Substitutions in an antibody Fv against a type II secretion system chaperone protein, and what they do at the predicted interface

The target is a type II secretion system chaperone protein, possibly just one domain of it. The binder is an antibody Fv, with VH and VL chains. No laboratory measurements were used: every structure, contact and change in binding described here is a computational prediction.

Target sequence: MTQIYDASPKELAAMAQRYLRDGILSRATYCYERLMYLGCLRRTGYLRLALVYTKQGKDNAAERVLNRYRAIYKY

Starting design: VH: EVQLVESGGGLVQPGGSLRLSCAASGFTFDDYAMNWVRQAPGKGLEWVANIWGKIDVDYYVDSVRGRFTISRDNAKNSLYLQMNSLRAEDTAVYYCARHLGPILNLLHLFLGYWGQGTLVTVSS VL: DIQMTQSPSTLSASVGDRVTITCRASQSIFSQLAWYQQKPRKAPKLLIYKASKLESGVPSRFSGSGSGTEFTLTISSLQPDDFATYYCQQSSSDPDTFGGGTKVEIK

Predicted structure:
Amino acid sequence: MTQIYDASPKELAAMAQRYLRDGILSRATYCYERLMYLGCLRRTGYLRLALVYTKQGKDNAAERVLNRYRAIYKY
Amino acid sequence: EVQLVESGGGLVQPGGSLRLSCAASGFTFDDYAMNWVRQAPGKGLEWVANIWGKIDVDYYVDSVRGRFTISRDNAKNSLYLQMNSLRAEDTAVYYCARHLGPILNLLHLFLGYWGQGTLVTVSS
Amino acid sequence: DIQMTQSPSTLSASVGDRVTITCRASQSIFSQLAWYQQKPRKAPKLLIYKASKLESGVPSRFSGSGSGTEFTLTISSLQPDDFATYYCQQSSSDPDTFGGGTKVEIK
């Protein structure tokens, strides 16, 4: 079974959405953070990562990601 | 003042369809995710669906997936719920609800503003 | 889905009593919990968000505490306006889920 550590950017994005929907927040976090590190995190992916941090009560991390989103997309 | 006003409820037979509307005012509608929450008579609350962007649907509860469609028209400050293949267990008051904070500030993922609800009754 | 278990389901109390309502989650929801008050034929009203933060306009006799899996709502001195049904709700996992409610009735 191809696992989170071997996944392509497309697979990571799909897995992140499924993990988030299923409430597996640690794995969703890994997928979105990995996508961000690879330069492959798309516009809605930043909002999803901030959401994942917020759902875990990690407000500082969520705000840092939102600040990055605003800087990139001129919000 | 934030206002949410639902409409479109009524009596319908099983297998029928209804379209609910929620008129929003008093805030920048586009900035907020919108939600439908329902409450069957004498029962508790059940979150049904939400929508973040015009087509960015975040979730449907499993019991309505494939039968209900949430949508929004940002130009009209309106939220919709198209309900098809209705069943008796869909009988409920349906509330339109907004989070405390906008999408770009996700620190408050809690339902701070609610409409008065619209009753949907599905019976033979 | 995260199951939210509220207790008690019904509570009889007198004006001036200290009231405590408990909500338990089937898995950790961190601090992603809200408390709502609902009166008959009315929409729910948000009281507490993020487990312990008081919503604007809510009297200071309401307070919330807890994290992880166990949470409490406390009304320090019950007032006539507080006879209502109270719901907890988690926002840590989709779908958001509510507790079964606690009806606070006049003794």

Residues are numbered sequentially along each chain shown, so these are not Kabat numbers. Binder residues carry a VH or VL label; the others belong to the target.

The starting design sits mostly on target helices. In CDR-H2, VH W52 packs on L47 and L51, VH Y59 packs on R21, and VH D56 and VH D58 both form salt bridges with R48. In CDR-H3, VH L104 packs on L47, Y69 and Y75 while its backbone hydrogen-bonds to R70, and VH L109 covers L51, T54 and K55. The light chain holds the neighboring stretch: VL F30 packs on Q56, VL Q32 and VL S92 reach the backbone of T54 and K55, VL K50 pairs with D59, and VL D94 pairs with K55. The patch is therefore greasy in the middle, with charges around it. This design is the first incumbent.

1. Round 1 makes two CDR-H3 substitutions, VH L104I and VH L106G. Computed binding hardly moves, so the incumbent stays. L104 packs on L47, Y69 and Y75; I104 keeps the two tyrosines and the backbone hydrogen bond to R70 but loses L47. L106 only grazes T54 and L66, and G106 still grazes L66. Swapping one aliphatic side chain for another of equal size probably costs little at 104, and L106 had little contact to lose.

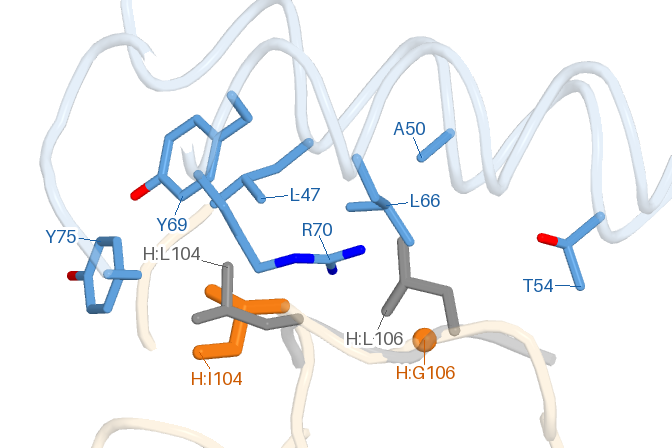
Close-up of VH L104I and VH L106G, with the old side chains gray, the new ones orange and target residues blue, including L47, T54, L66, Y69 and Y75. These views use one predicted model apiece and draw its polar contacts as dashes; the text follows the consensus of the predictions, so the two can differ.

2. Round 2 pairs VH Y59W in CDR-H2 with VH L104Y in CDR-H3. Computed binding stays level, and neither substitution is kept. Y59 packs on R21; W59 packs on L20 and K55 instead, and its side chain hydrogen-bonds to the backbone of R21. Y104 gives up L47 but holds Y69, Y75 and the backbone link to R70. Gains at 59 may offset a cost at 104, though this pair alone cannot show it.

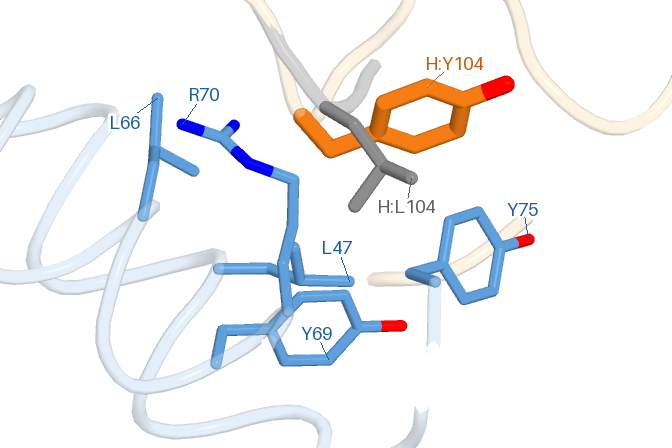
Close-up of VH L104Y, with target residues L47, L66, Y69, R70 and Y75.

3. Round 3 is a single substitution in CDR-H3, VH L107F. Computed binding goes up, and F107 is carried forward in a new incumbent. The listed contacts don't explain why: L107 lies at the edge of the interface, just touching T54, and F107 does the same. Phenylalanine is larger and aromatic, but no new target contact accounts for the gain.

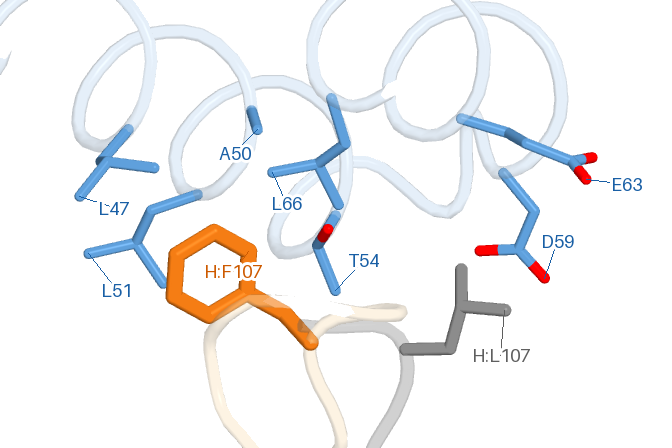
Close-up of VH L107F, with target residues including L47, L51, T54, D59 and L66.

4. Round 4 returns to CDR-H3 with VH L104Y, this time alone. Computed binding goes down, and the incumbent keeps L104. Both side chains pack on Y69 and Y75, and both residues make the backbone hydrogen bond to R70. Elsewhere, VH I55 gains packing on T44 and VH K54 gains a hydrogen bond to Y75, but K54 also comes close to R43, another positive charge. That repulsion may contribute to the loss, as may the bulkier, more polar tyrosine.

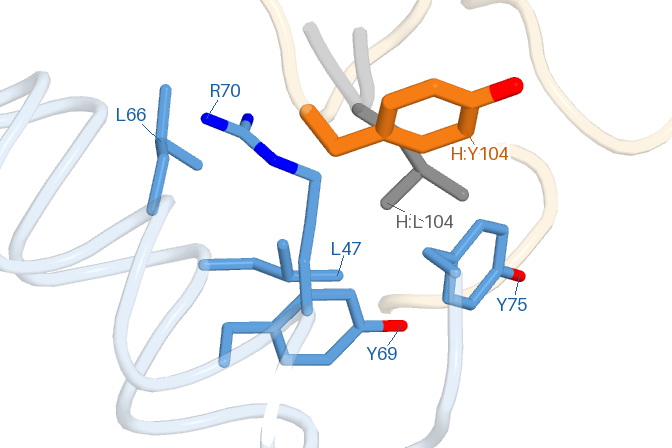
Close-up of VH L104Y, with target residues L47, L66, Y69, R70 and Y75.

5. Round 5 changes two neighbors in CDR-H3, VH L106Y and VH F107I. Computed binding is essentially unchanged, so L106 and F107 remain. Y106 still makes only marginal contact, now with D59 as well as L66. I107 packs on A50, L51, T54 and L66, where F107 merely touched T54. Meanwhile VH L109 loses its packing on L51, which may cancel part of that gain.

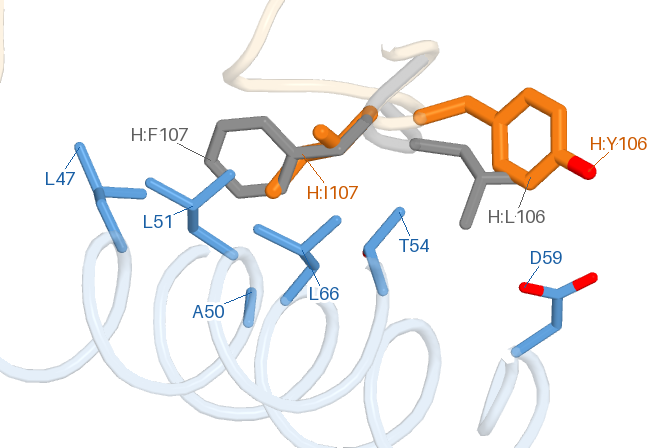
Close-up of VH L106Y and VH F107I, with target residues including A50, L51, T54, D59 and L66.

6. Round 6 combines VH D56P in CDR-H2 with VH F107L in CDR-H3, the latter restoring the starting residue. Computed binding goes down, and both substitutions are dropped. D56 lightly touches Q17 and R48 in the incumbent, whereas P56 has no lasting contact with the target. L107 also loses the slight touch on T54, and VH W52 shifts its packing from L51 to L47. Proline removes a negative charge near R48, a plausible cost, but undoing L107F could account for the drop too.

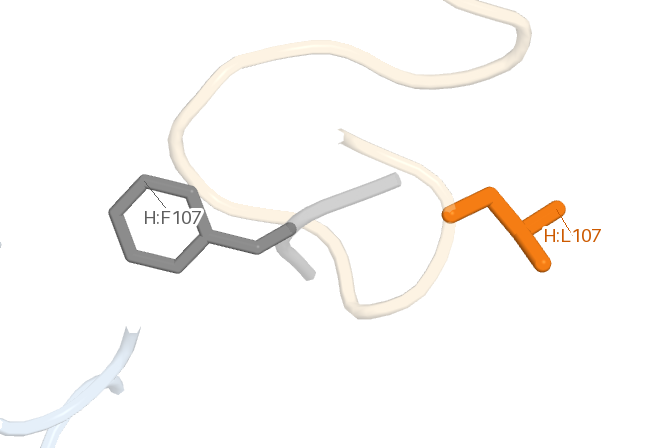
Close-up of VH F107L, with the old binder laid onto the new pose and no target residue close enough to be drawn.

7. Round 7 tests VH W52R in CDR-H2 together with VH L104V in CDR-H3. Computed binding goes down; the incumbent is unchanged. W52 packs on L51, and R52 still does, but it brings a positive charge close to K55. V104 packs on L47 rather than on Y69 and Y75, and keeps its backbone hydrogen bond to R70. VH D56 even gains a salt bridge with R48. Like-charge repulsion at K55 is a reasonable suspect, although the smaller valine changes at the same time.

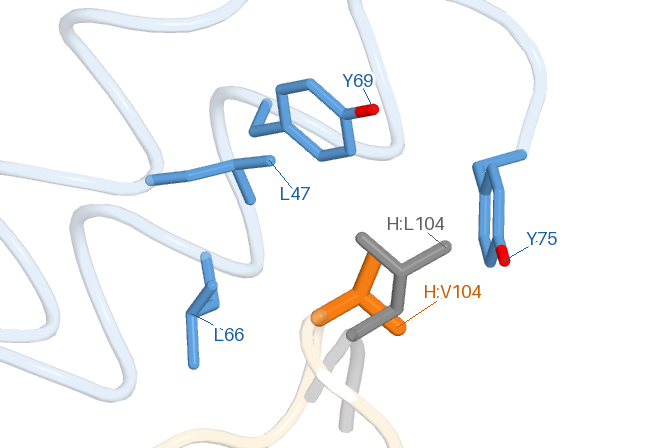
Close-up of VH L104V, with target residues L47, L66, Y69 and Y75.

8. Round 8 puts VH L109F in CDR-H3 alongside VL S92G in CDR-L3. Computed binding falls sharply, and the incumbent stands. L109 packs on L51, T54 and K55, while the side chain of S92 hydrogen-bonds to the backbone of K55. With both replaced, the model no longer places the binder reliably, so the new contacts can't be read. Glycine has no side chain to make that hydrogen bond, and phenylalanine is bulkier than leucine; either could be responsible.

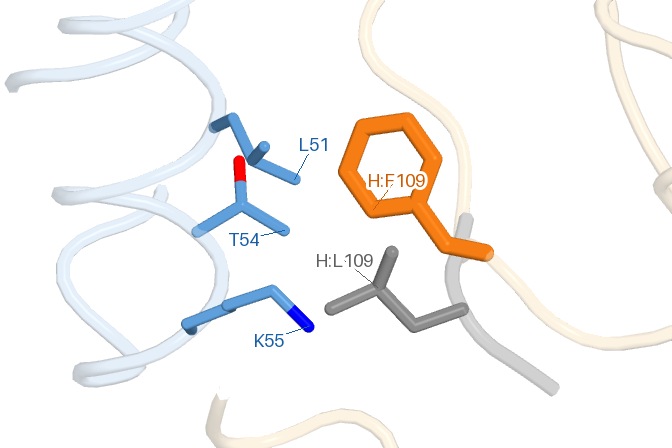
Close-up of VH L109F, with target residues L51, T54 and K55.

9. Round 9 joins VH F107I in CDR-H3 with VL D94N in CDR-L3. Computed binding shows no real change, so neither is adopted. I107 loses the faint contact with T54. D94 forms a salt bridge with K55; N94, being neutral, makes a hydrogen bond to it instead. New contacts appear nearby: VH I55 packs on T44, and the backbones of VH D56 and VL S91 hydrogen-bond to R48 and K55. These may make up for the lost charge pair.

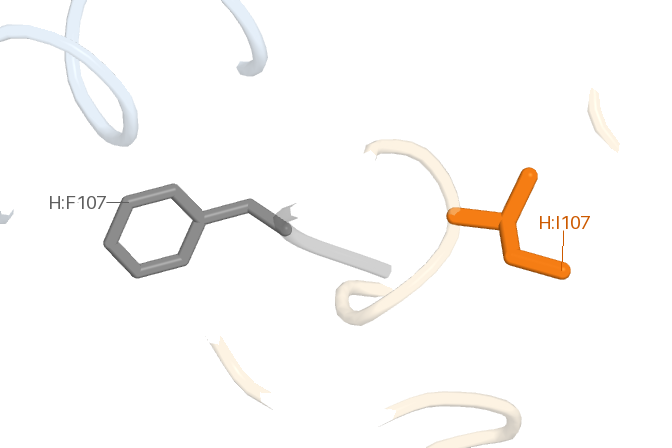
Close-up of VH F107I, with the old binder laid onto the new pose and no target residue close enough to be drawn.

10. Round 10 keeps to the light chain, with VL Q32N in CDR-L1 and VL D94N in CDR-L3. Computed binding goes up, and both asparagines enter the new incumbent. The side chain of Q32 hydrogen-bonds to the backbone of T54; that of N32 reaches the backbones of T54 and K55. N94 only brushes K55, so the salt bridge is gone. In the heavy chain, Y59 gains a hydrogen bond to the backbone of L20, I103 packs on L47 and L106 packs on A62, while L109 lets go of L51 and T54. The extra polar contact at 32 may help, but the pair isn't separated.

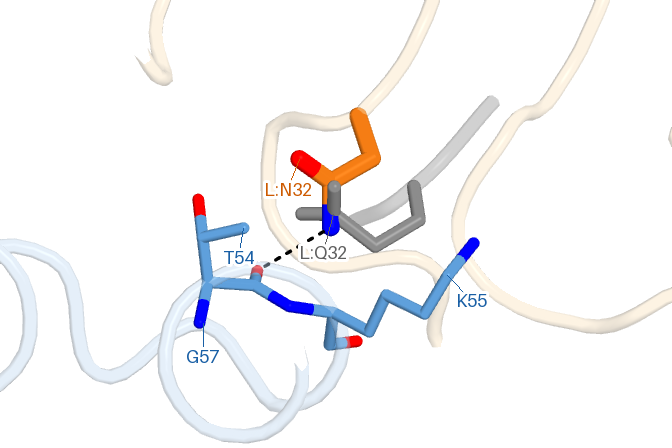
Close-up of VL Q32N, with target residues T54, K55 and G57.

11. Round 11 alters two CDR-H2 positions, VH I55L and VH V57L. Computed binding goes up again, and both leucines are carried forward. L55 repeats the contacts of I55: packing on L47 and R48, plus a backbone hydrogen bond to R48. L57, like V57, packs on L20 and R21. VH F107 loses its packing on D59. Leucine is larger than valine, so fuller packing at 57 is possible, but the contact list doesn't prove it or divide the credit.

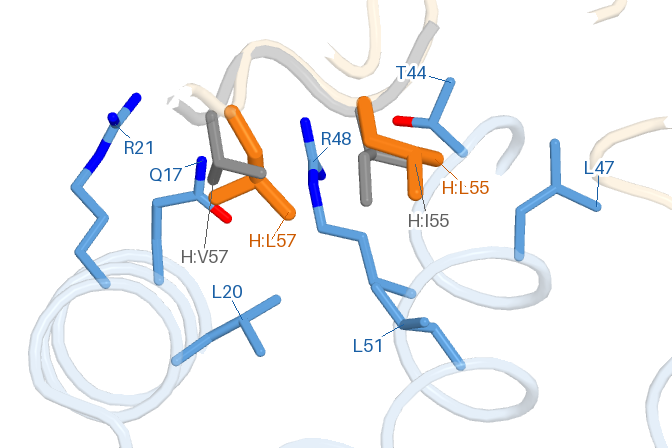
Close-up of VH I55L and VH V57L, with target residues including L20, R21, T44, L47 and R48.

12. Round 12 introduces VH L55E in CDR-H2 and VL N32T in CDR-L1. Computed binding drops steeply, and the incumbent holds. L55 packs on L47 and R48, and N32 hydrogen-bonds to the backbones of T54 and K55. After the change the predicted pose is too uncertain to say what E55 or T32 touches. Glutamate could in principle attract R48, but a charged side chain suits L47 poorly. Threonine also lacks asparagine's amide, so the blame remains shared.

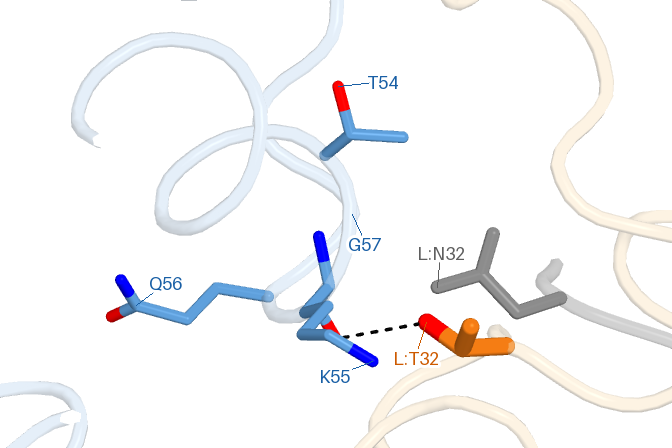
Close-up of VL N32T, with target residues T54, K55, Q56 and G57.

13. Round 13 is VH L104V in CDR-H3, on its own. Computed binding barely shifts, and L104 stays. L104 packs on L47 and Y69; V104 keeps both, adds Y75, and retains the backbone hydrogen bond to R70. The backbone of VH L55 also picks up a hydrogen bond to Q17. Valine is smaller but still greasy, which probably explains why it is tolerated.

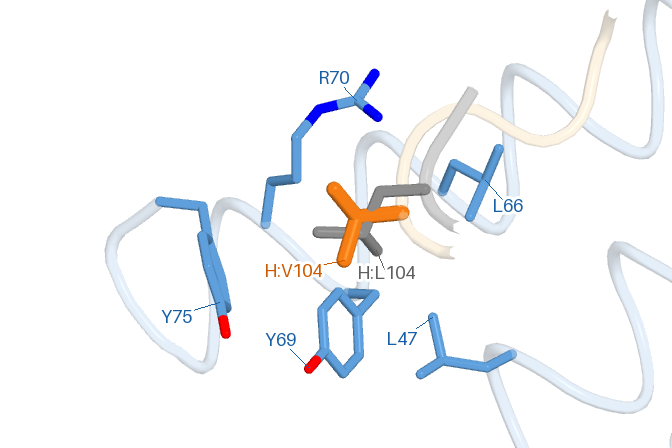
Close-up of VH L104V, with target residues L47, L66, Y69, R70 and Y75.

14. Round 14 is VH W52Y in CDR-H2. Computed binding is about level, so W52 remains. Both W52 and Y52 pack on L51, and the only listed loss is VH L104's packing on L47. Tyrosine is smaller but still aromatic and uncharged, which likely suits this spot well enough.

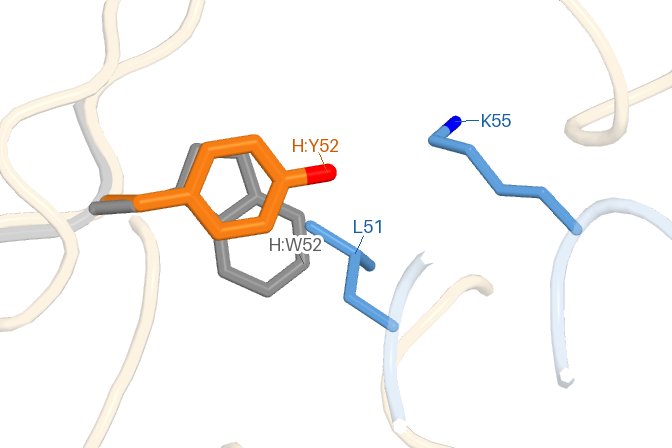
Close-up of VH W52Y, with target residues L51 and K55.

15. Round 15 brings VH W52Y and VH L104V together. Computed binding again stays put, and the incumbent is kept. Y52 packs on L51 as W52 does. V104 packs on L47, Y69 and Y75 and keeps the backbone hydrogen bond to R70, while the backbone of VH L55 gains one to Q17. The two milder side chains appear compatible, with no sign of a combined benefit.

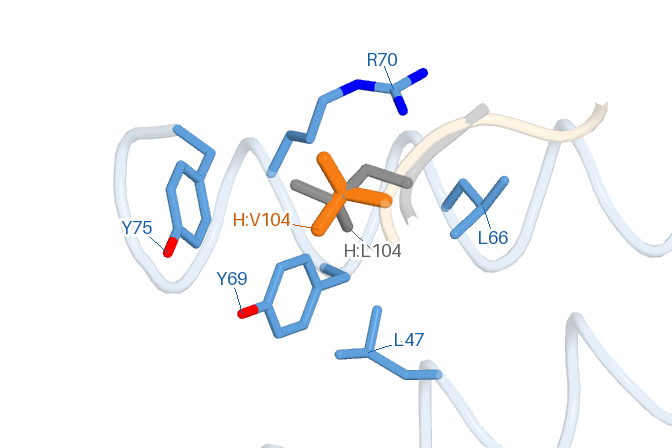
Close-up of VH L104V, with target residues L47, L66, Y69, R70 and Y75.

16. Round 16 is VL K50Q in CDR-L2. Computed binding goes down, and K50 stays. K50 forms a salt bridge with D59; Q50 still hydrogen-bonds to D59 but carries no charge. VH L104 also loses its packing on L47. Losing the charge attraction to D59 is the likeliest cost.

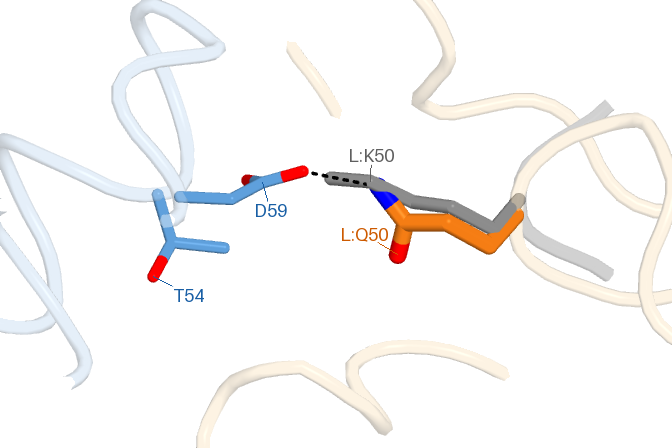
Close-up of VL K50Q, with target residues T54 and D59.

The best design is therefore the incumbent from round 11, carrying VH I55L, VH V57L, VH L107F, VL Q32N and VL D94N. Its computed binding is far above that of the start, though confidence in the predicted interface is only moderate.

Final design: VH: EVQLVESGGGLVQPGGSLRLSCAASGFTFDDYAMNWVRQAPGKGLEWVANIWGKLDLDYYVDSVRGRFTISRDNAKNSLYLQMNSLRAEDTAVYYCARHLGPILNLFHLFLGYWGQGTLVTVSS VL: DIQMTQSPSTLSASVGDRVTITCRASQSIFSNLAWYQQKPRKAPKLLIYKASKLESGVPSRFSGSGSGTEFTLTISSLQPDDFATYYCQQSSSNPDTFGGGTKVEIK

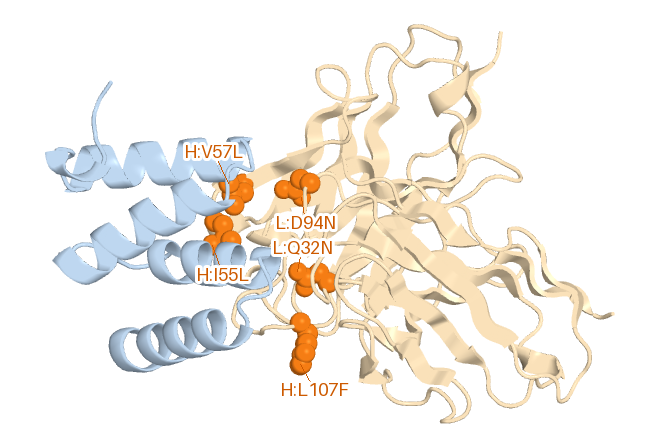
The whole final complex, with the target pale blue, the binder pale orange and the side chains that differ from the start shown as orange spheres.

What does this target want from a binder? The predictions favor a greasy heavy-chain center. VH 55 and 57 do well as leucines over L47, R48, L20 and R21, and glutamate at 55 is best avoided, though it was tried only alongside VL N32T. VH 104 wants a medium aliphatic side chain against L47 and Y69: valine alone is neutral, while tyrosine alone lowers computed binding. VH 52 accepts tryptophan or tyrosine over L51; arginine, near K55, looks risky. Phenylalanine at VH 107 beats leucine for reasons the contacts don't reveal, and isoleucine there was neutral in two paired tests. VH 106 seems forgiving.

Around that center, polarity and charge need matching. A positive charge at VL 50 suits D59, the clearest charge lesson here. An acid at VH 56 suits R21 and R48, although proline was never tested there alone. Asparagine at VL 32 fits the exposed backbone of T54 and K55, and a neutral asparagine at VL 94 is acceptable, at least in company. Leucine at VH 109 and serine at VL 92 are safest left alone, since changing both together was costly and the culprit is unknown.